Scientist: The target is a DUF4242 domain-containing protein from Candidatus Marsarchaeota group 2, possibly a single domain of it: MVTVVIKHEWEQRNEAKAFETVSGIIKMAKESKLPQGFRLLSAYADSGSRTAFCIYEAPSKQAFQELVSKINPPTAYKVYEVSKLY

The starting design is a 93-residue minibinder: NRASALLRFMLTQLNRLFSYVRELYEEKVASGSISEGSPSEAEYRQIERAYFRLQRAIRAKARGGGSMTEDQLLDEFIELAREMADKIDRLLQ

Where do they meet?

Colleague: The binder's first and third helices lie across a mostly helical site. At its center are the target's Phe19, Ser23 and Ile26, bordered by its charged Glu15, Lys17, Glu20, Lys27 and Lys30. All the structures and binding effects we discuss are computed predictions, not laboratory measurements. Each step mutates the best binder so far, which I call the template.

Scientist: The first step is Asp75→Ser + Leu80→Val, in the third helix. Asp75 forms a salt bridge with target Lys27, while Leu80 has no regular partner on the target. What happens?

Colleague: The variant is predicted to bind better and becomes the template. Ser75 hydrogen-bonds to target Lys27 and binder Ile78 reaches target Gly24, though binder Glu70 loses its salt bridge to target Lys30. Smaller side chains may let the helix settle differently, but neither mutation can take sole credit.

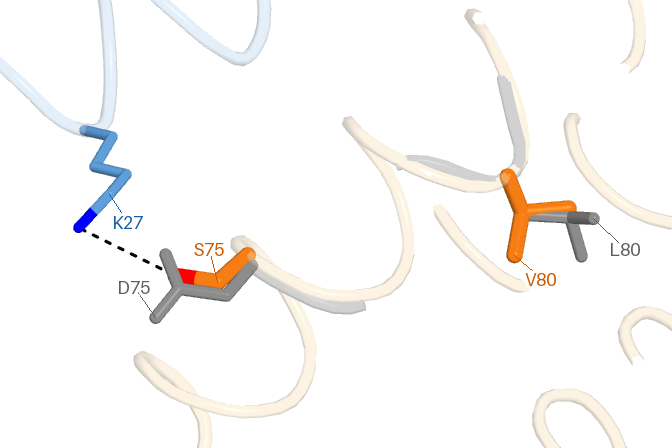
Asp75→Ser + Leu80→Val with target Lys27, showing old side chains in gray, new ones in orange and target residues in blue. The close-ups each come from a single predicted structure, whose polar contacts are dashed; only those that persist from model to model count as bonds in the text.

Scientist: What about Phe9→Pro + Ile78→Trp? Phe9, in the first helix, touches target Phe19 and Ala45, and Ile78 rests against target Ser23, Gly24 and Lys27.

Colleague: That is expected to be a far weaker binder, and it has no reliable placement on the target. Proline probably disrupts the helix, and tryptophan may be too bulky for the space isoleucine fills.

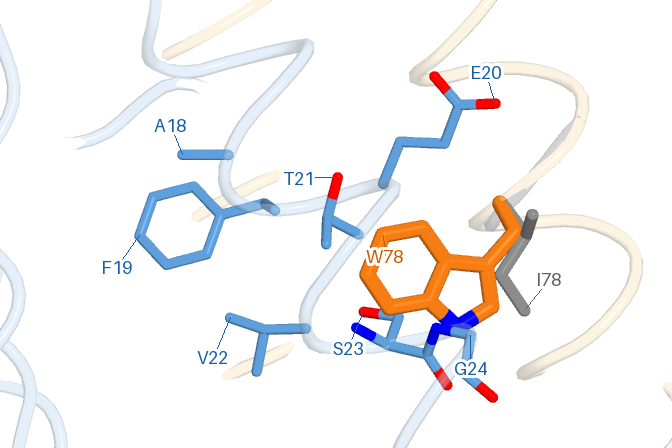
Ile78→Trp, overlaid on the template's pose, with target residues Ala18 through Gly24.

Scientist: Next is Arg82→Ala + Asp89→Phe, along the third helix. Arg82 lies against target Glu20, and Asp89 pairs with target Lys17.

Colleague: The calculation disfavors it. Ala82 still touches target Glu20, but Phe89 finds no lasting contact. Removing charges that complement the target likely costs more than the returning bridge from binder Glu70 to target Lys30 repays.

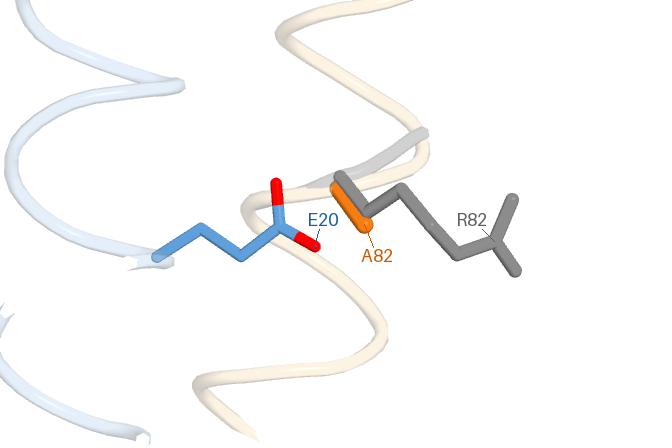
Arg82→Ala beside target Glu20.

Scientist: And Ser75→Trp + Ile88→His, on the same helix? Ser75 has that hydrogen bond to target Lys27, and Ile88 grazes target Arg13 and Ala16.

Colleague: It underperforms badly in silico. The modelled complex is too uncertain to read contacts from, so crowding by tryptophan near target Lys27 is only a guess.

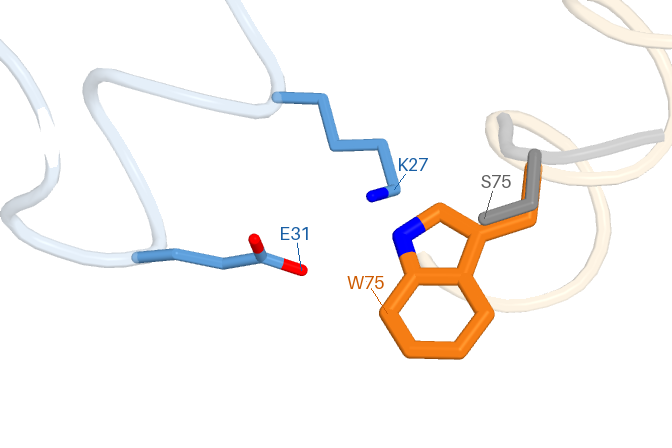
Ser75→Trp with target Lys27 and Glu31.

Scientist: How does Ala57→Glu + Leu92→Gln fare? Ala57, in the second helix, makes no consistent target contact, and Leu92, at the end of the third, brushes target Arg13.

Colleague: The pair is expected to hurt. Glu57 stays off the target, Gln92 keeps the faint contact, and binder Glu70 bridges to target Lys30 again. These contacts don't explain the decline.

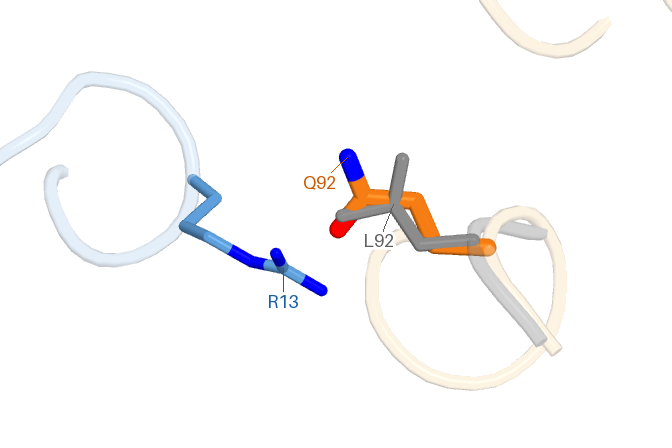
Leu92→Gln near target Arg13.

Scientist: Then comes Gln13→Ser + Ser19→Ala, in the first helix. Gln13 touches target Phe19 and hydrogen-bonds to target Ser47. The binder's Ser19 has no stable contact across the interface.

Colleague: This is expected to be a much stronger binder, and both mutations join the template. Ser13 still meets target Phe19 but lacks the hydrogen bond, Ala19 remains uninvolved, and binder Ala85 loses touch with target Lys17. No new contact accounts for the gain. Perhaps a small residue fits more easily beside the target's aromatic ring, while alanine stabilizes the helix.

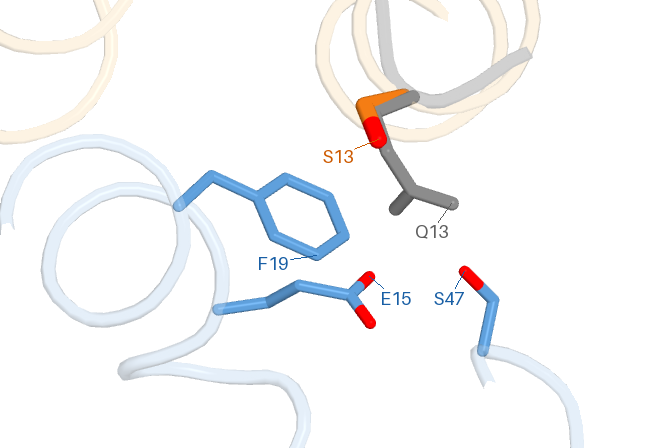
Gln13→Ser with target Glu15, Phe19 and Ser47.

Scientist: What does Leu74→His + Asp89→Tyr do? Leu74, in the third helix, sits among target Ser23, Ile26, Lys27 and Lys30, and Asp89 bridges to target Lys17.

Colleague: It is predicted to bind far worse. His74 touches target Phe19 and hydrogen-bonds to target Ser23, giving up leucine's other partners, while Tyr89 makes no persistent contact. A polar ring probably suits the target's isoleucine and lysine stems poorly, and the lost salt bridge may add to the cost.

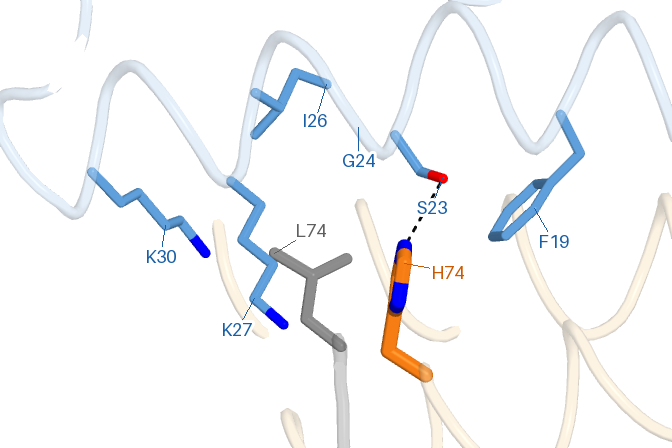
Leu74→His among target Phe19, Ser23, Ile26, Lys27 and Lys30.

Scientist: Consider Phe9→Ile + Tyr20→Gln, in the first helix. Phe9 contacts target Phe19 and Ala45, and Tyr20 leans on the target loop at Gln12 and Arg13.

Colleague: The calculation strongly disfavors this one. Ile9 keeps only target Phe19, Gln20 hydrogen-bonds to target Gln12, and the binder shifts. Binder Ser13 gains a hydrogen bond to target Glu15, but binder Arg16 loses its salt bridge there. The broad aromatic side chains may be what holds this helix in register.

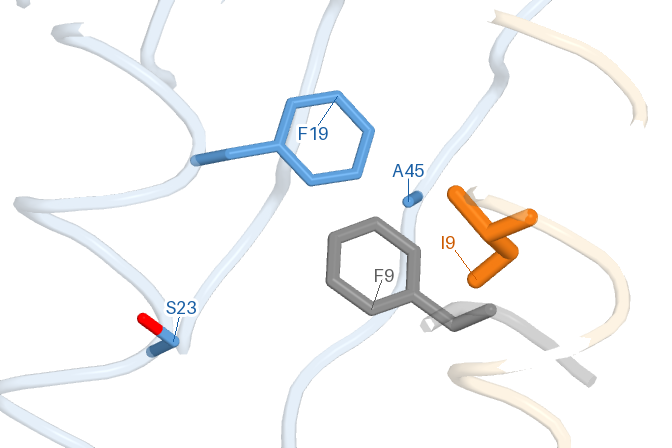
Phe9→Ile with target Phe19, Ser23 and Ala45.

Scientist: What of Glu70→Arg + Arg82→Gln, in the third helix? In this template Glu70 only skims target Lys30, and Arg82 forms a salt bridge with target Glu20.

Colleague: A weaker binder is expected. Gln82 still touches target Glu20 but has no charge to pair with it, a plausible cause. Arg70 makes no regular contact and could also be repelled by target Lys30.

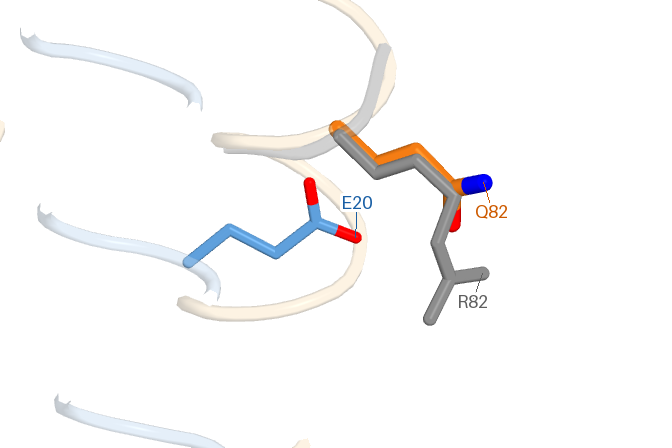
Arg82→Gln beside target Glu20.

Scientist: Now Arg16→Gln + Tyr20→Lys, in the first helix. Arg16 pairs with target Glu15 and hydrogen-bonds to the backbone of target Ser47, though it sits near the positive target Arg50. Tyr20 covers target Gln12 and Arg13.

Colleague: Those mutations are expected to hurt a great deal. Gln16 only grazes target Glu15, Phe19 and Ser47, and Lys20 scarcely reaches target Gln12. Any relief from repulsion seems outweighed by losing arginine's polar contacts and tyrosine's flat surface.

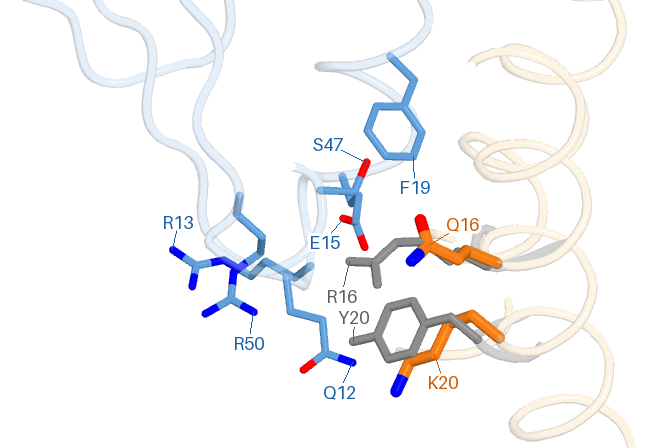
Arg16→Gln + Tyr20→Lys with target Gln12, Arg13, Glu15, Phe19, Ser47 and Arg50.

Scientist: How about Leu17→Ala + Ala81→Leu? From the first helix, Leu17 touches target Glu15, Ala16 and Phe19. From the third, Ala81 touches target Glu20.

Colleague: It is predicted to bind about as well, so the template stays. Ala17 retains just a light touch on target Ala16, while Leu81 spreads over target Ala16, Phe19 and Glu20. The new leucine may fill from one helix the space vacated on the other.

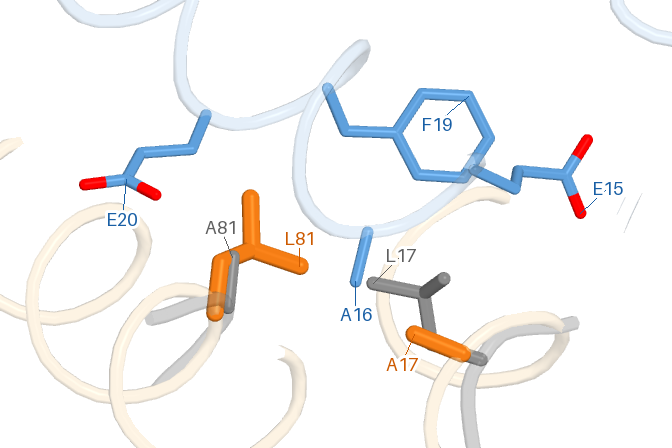
Leu17→Ala + Ala81→Leu with target Glu15, Ala16, Phe19 and Glu20.

Scientist: And Ser13→Ala + Val80→Leu? Ser13 lies against target Phe19, and Val80 has no consistent target partner.

Colleague: The calculation has no real preference, and the template is kept. Ala13 also meets target Phe19, and Leu80 stays out of contact. This suggests that the serine hydroxyl is dispensable.

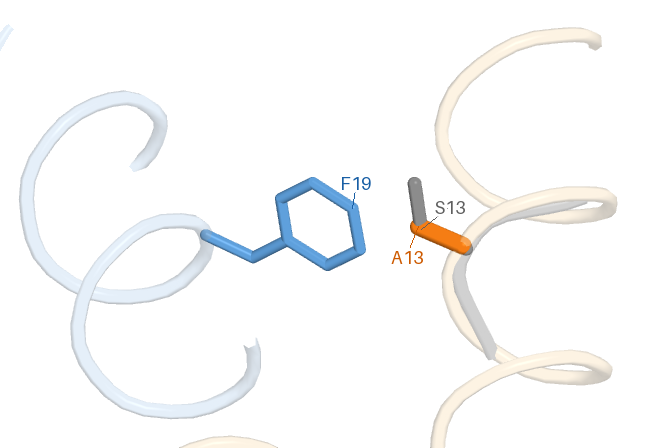
Ser13→Ala beside target Phe19.

Scientist: Take Leu74→Glu + Arg82→Lys. Leu74 is surrounded by target Ser23, Ile26, Lys27 and Lys30, and Arg82 pairs with target Glu20.

Colleague: That underperforms by a wide margin in silico. The binder moves, leaving Glu74 against target Phe19 and Lys82 just within reach of target Ala16, and binder Arg16 loses its bridge to target Glu15. As with histidine, a polar group at binder position 74 seems a poor substitute for leucine, even with target lysines nearby.

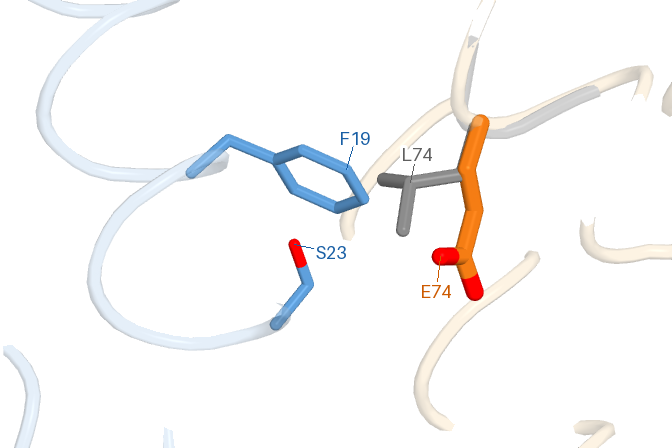
Leu74→Glu with target Phe19 and Ser23, the template overlaid on the variant's pose.

Scientist: What happens with Ser13→Ala + Arg82→Lys? The old residues contact target Phe19 and Glu20, respectively.

Colleague: It performs about like the template in silico and isn't carried forward. Both contacts persist, although Lys82 forms no salt bridge. Since lysine is tolerated here, Leu74→Glu is the likelier cause of the previous step's decline.

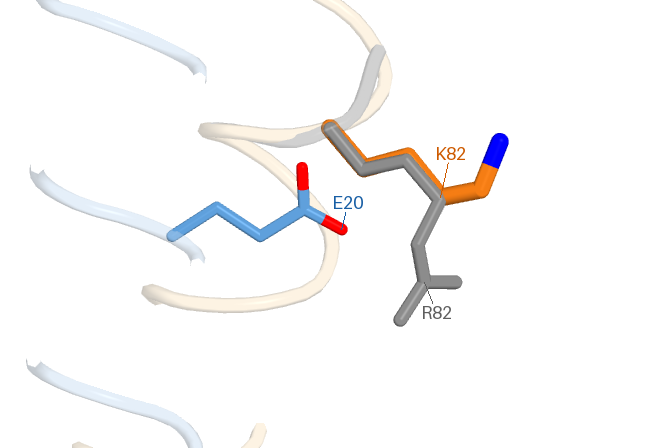
Arg82→Lys beside target Glu20.

Scientist: Next is Ser35→Gly + Lys87→Leu, in a loop and the third helix. Neither old residue holds a contact with the target.

Colleague: They are expected neither to help nor to hurt, so the template stands. Binder Ala85 regains target Lys17, but the new residues remain outside the interface, which probably explains the indifference.

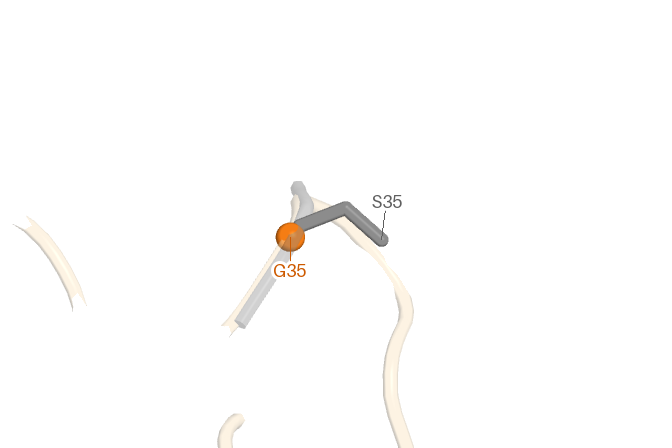
Ser35→Gly, with no target residue near enough to draw.

Scientist: And Arg2→Asn + Ala42→Glu? Arg2 is in the opening loop and Ala42 in the second helix, both without lasting target contacts.

Colleague: Predicted binding is essentially unchanged, and neither mutation is adopted. Asn2 and Glu42 don't engage the target either, so the altered charges are presumably too remote to matter.

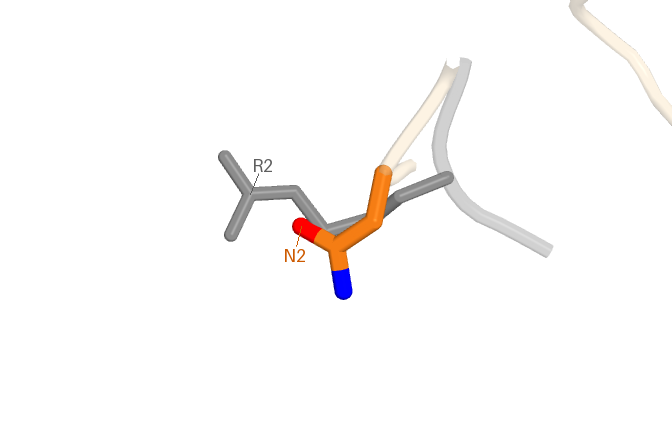
Arg2→Asn, with no target residue close enough to show.

Scientist: What about Ser13→Glu + Ser75→Asp? Ser13 touches target Phe19, and Ser75 now only brushes target Lys27.

Colleague: The variant is predicted to bind much worse. Asp75 restores the salt bridge to target Lys27, and Glu13 hydrogen-bonds to target Ser47. However, Glu13 also sits close to the negative target Glu15, and binder Leu17 loses target Phe19. Repulsion and crowding may outweigh the added bonds, though Asp75 could share the blame.

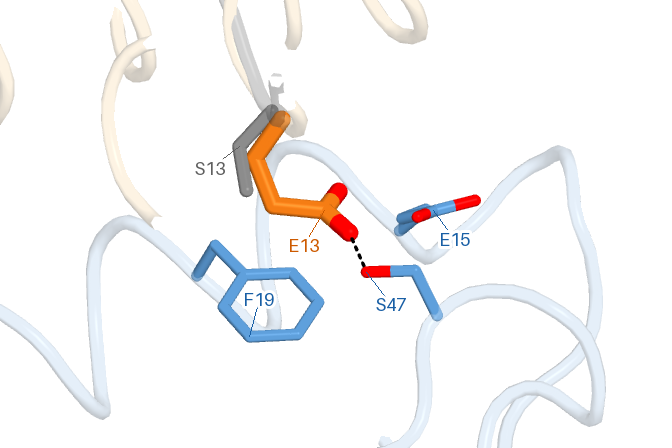
Ser13→Glu with target Glu15, Phe19 and Ser47.

Scientist: Which design comes out best overall?

Colleague: The template from the sixth step, carrying Gln13→Ser + Ser19→Ala + Asp75→Ser + Leu80→Val. It is expected to be a far stronger binder than the start, and its interface is confidently predicted. Its sequence is: NRASALLRFMLTSLNRLFAYVRELYEEKVASGSISEGSPSEAEYRQIERAYFRLQRAIRAKARGGGSMTEDQLLSEFIEVAREMADKIDRLLQ

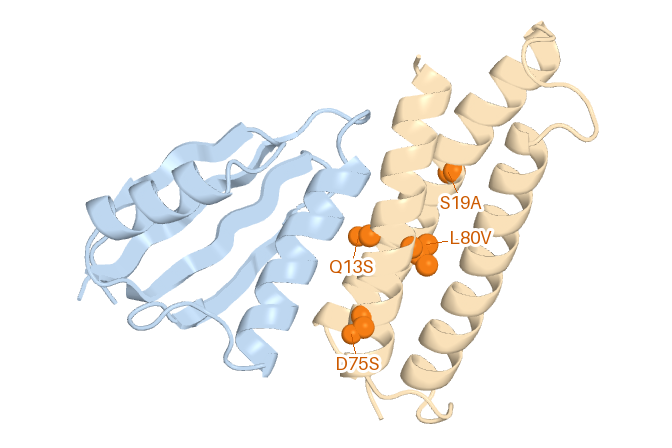
The whole final complex, with the target in pale blue, the binder in pale orange and side chains that differ from the start as orange spheres.

Scientist: So what does this target want from a binder?

Colleague: The predictions favor a hydrophobic face over target Phe19, Ser23 and Ile26, supplied by binder Leu6, Phe9, Leu17, Leu74, Phe77 and Ile78. Some bulk can apparently move from binder position 17 to 81. At binder position 13 they favor a small side chain, serine or alanine, and serine also suits position 75.

Around that center, they favor binder Tyr20 against the target loop and complementary charges: binder Arg16 for target Glu15, arginine or lysine at binder position 82 for target Glu20, and binder Asp89 for target Lys17. Binder Asp71 also pairs with target Lys30, though no step tests it.

The mutations come in pairs, so lessons about single positions remain inferences. With that caution, the predictions argue against proline in the binder's first helix, losing its aromatics at 9 and 20, polar residues at 74, tryptophan at 75 or 78, and an acidic side chain next to target Glu15.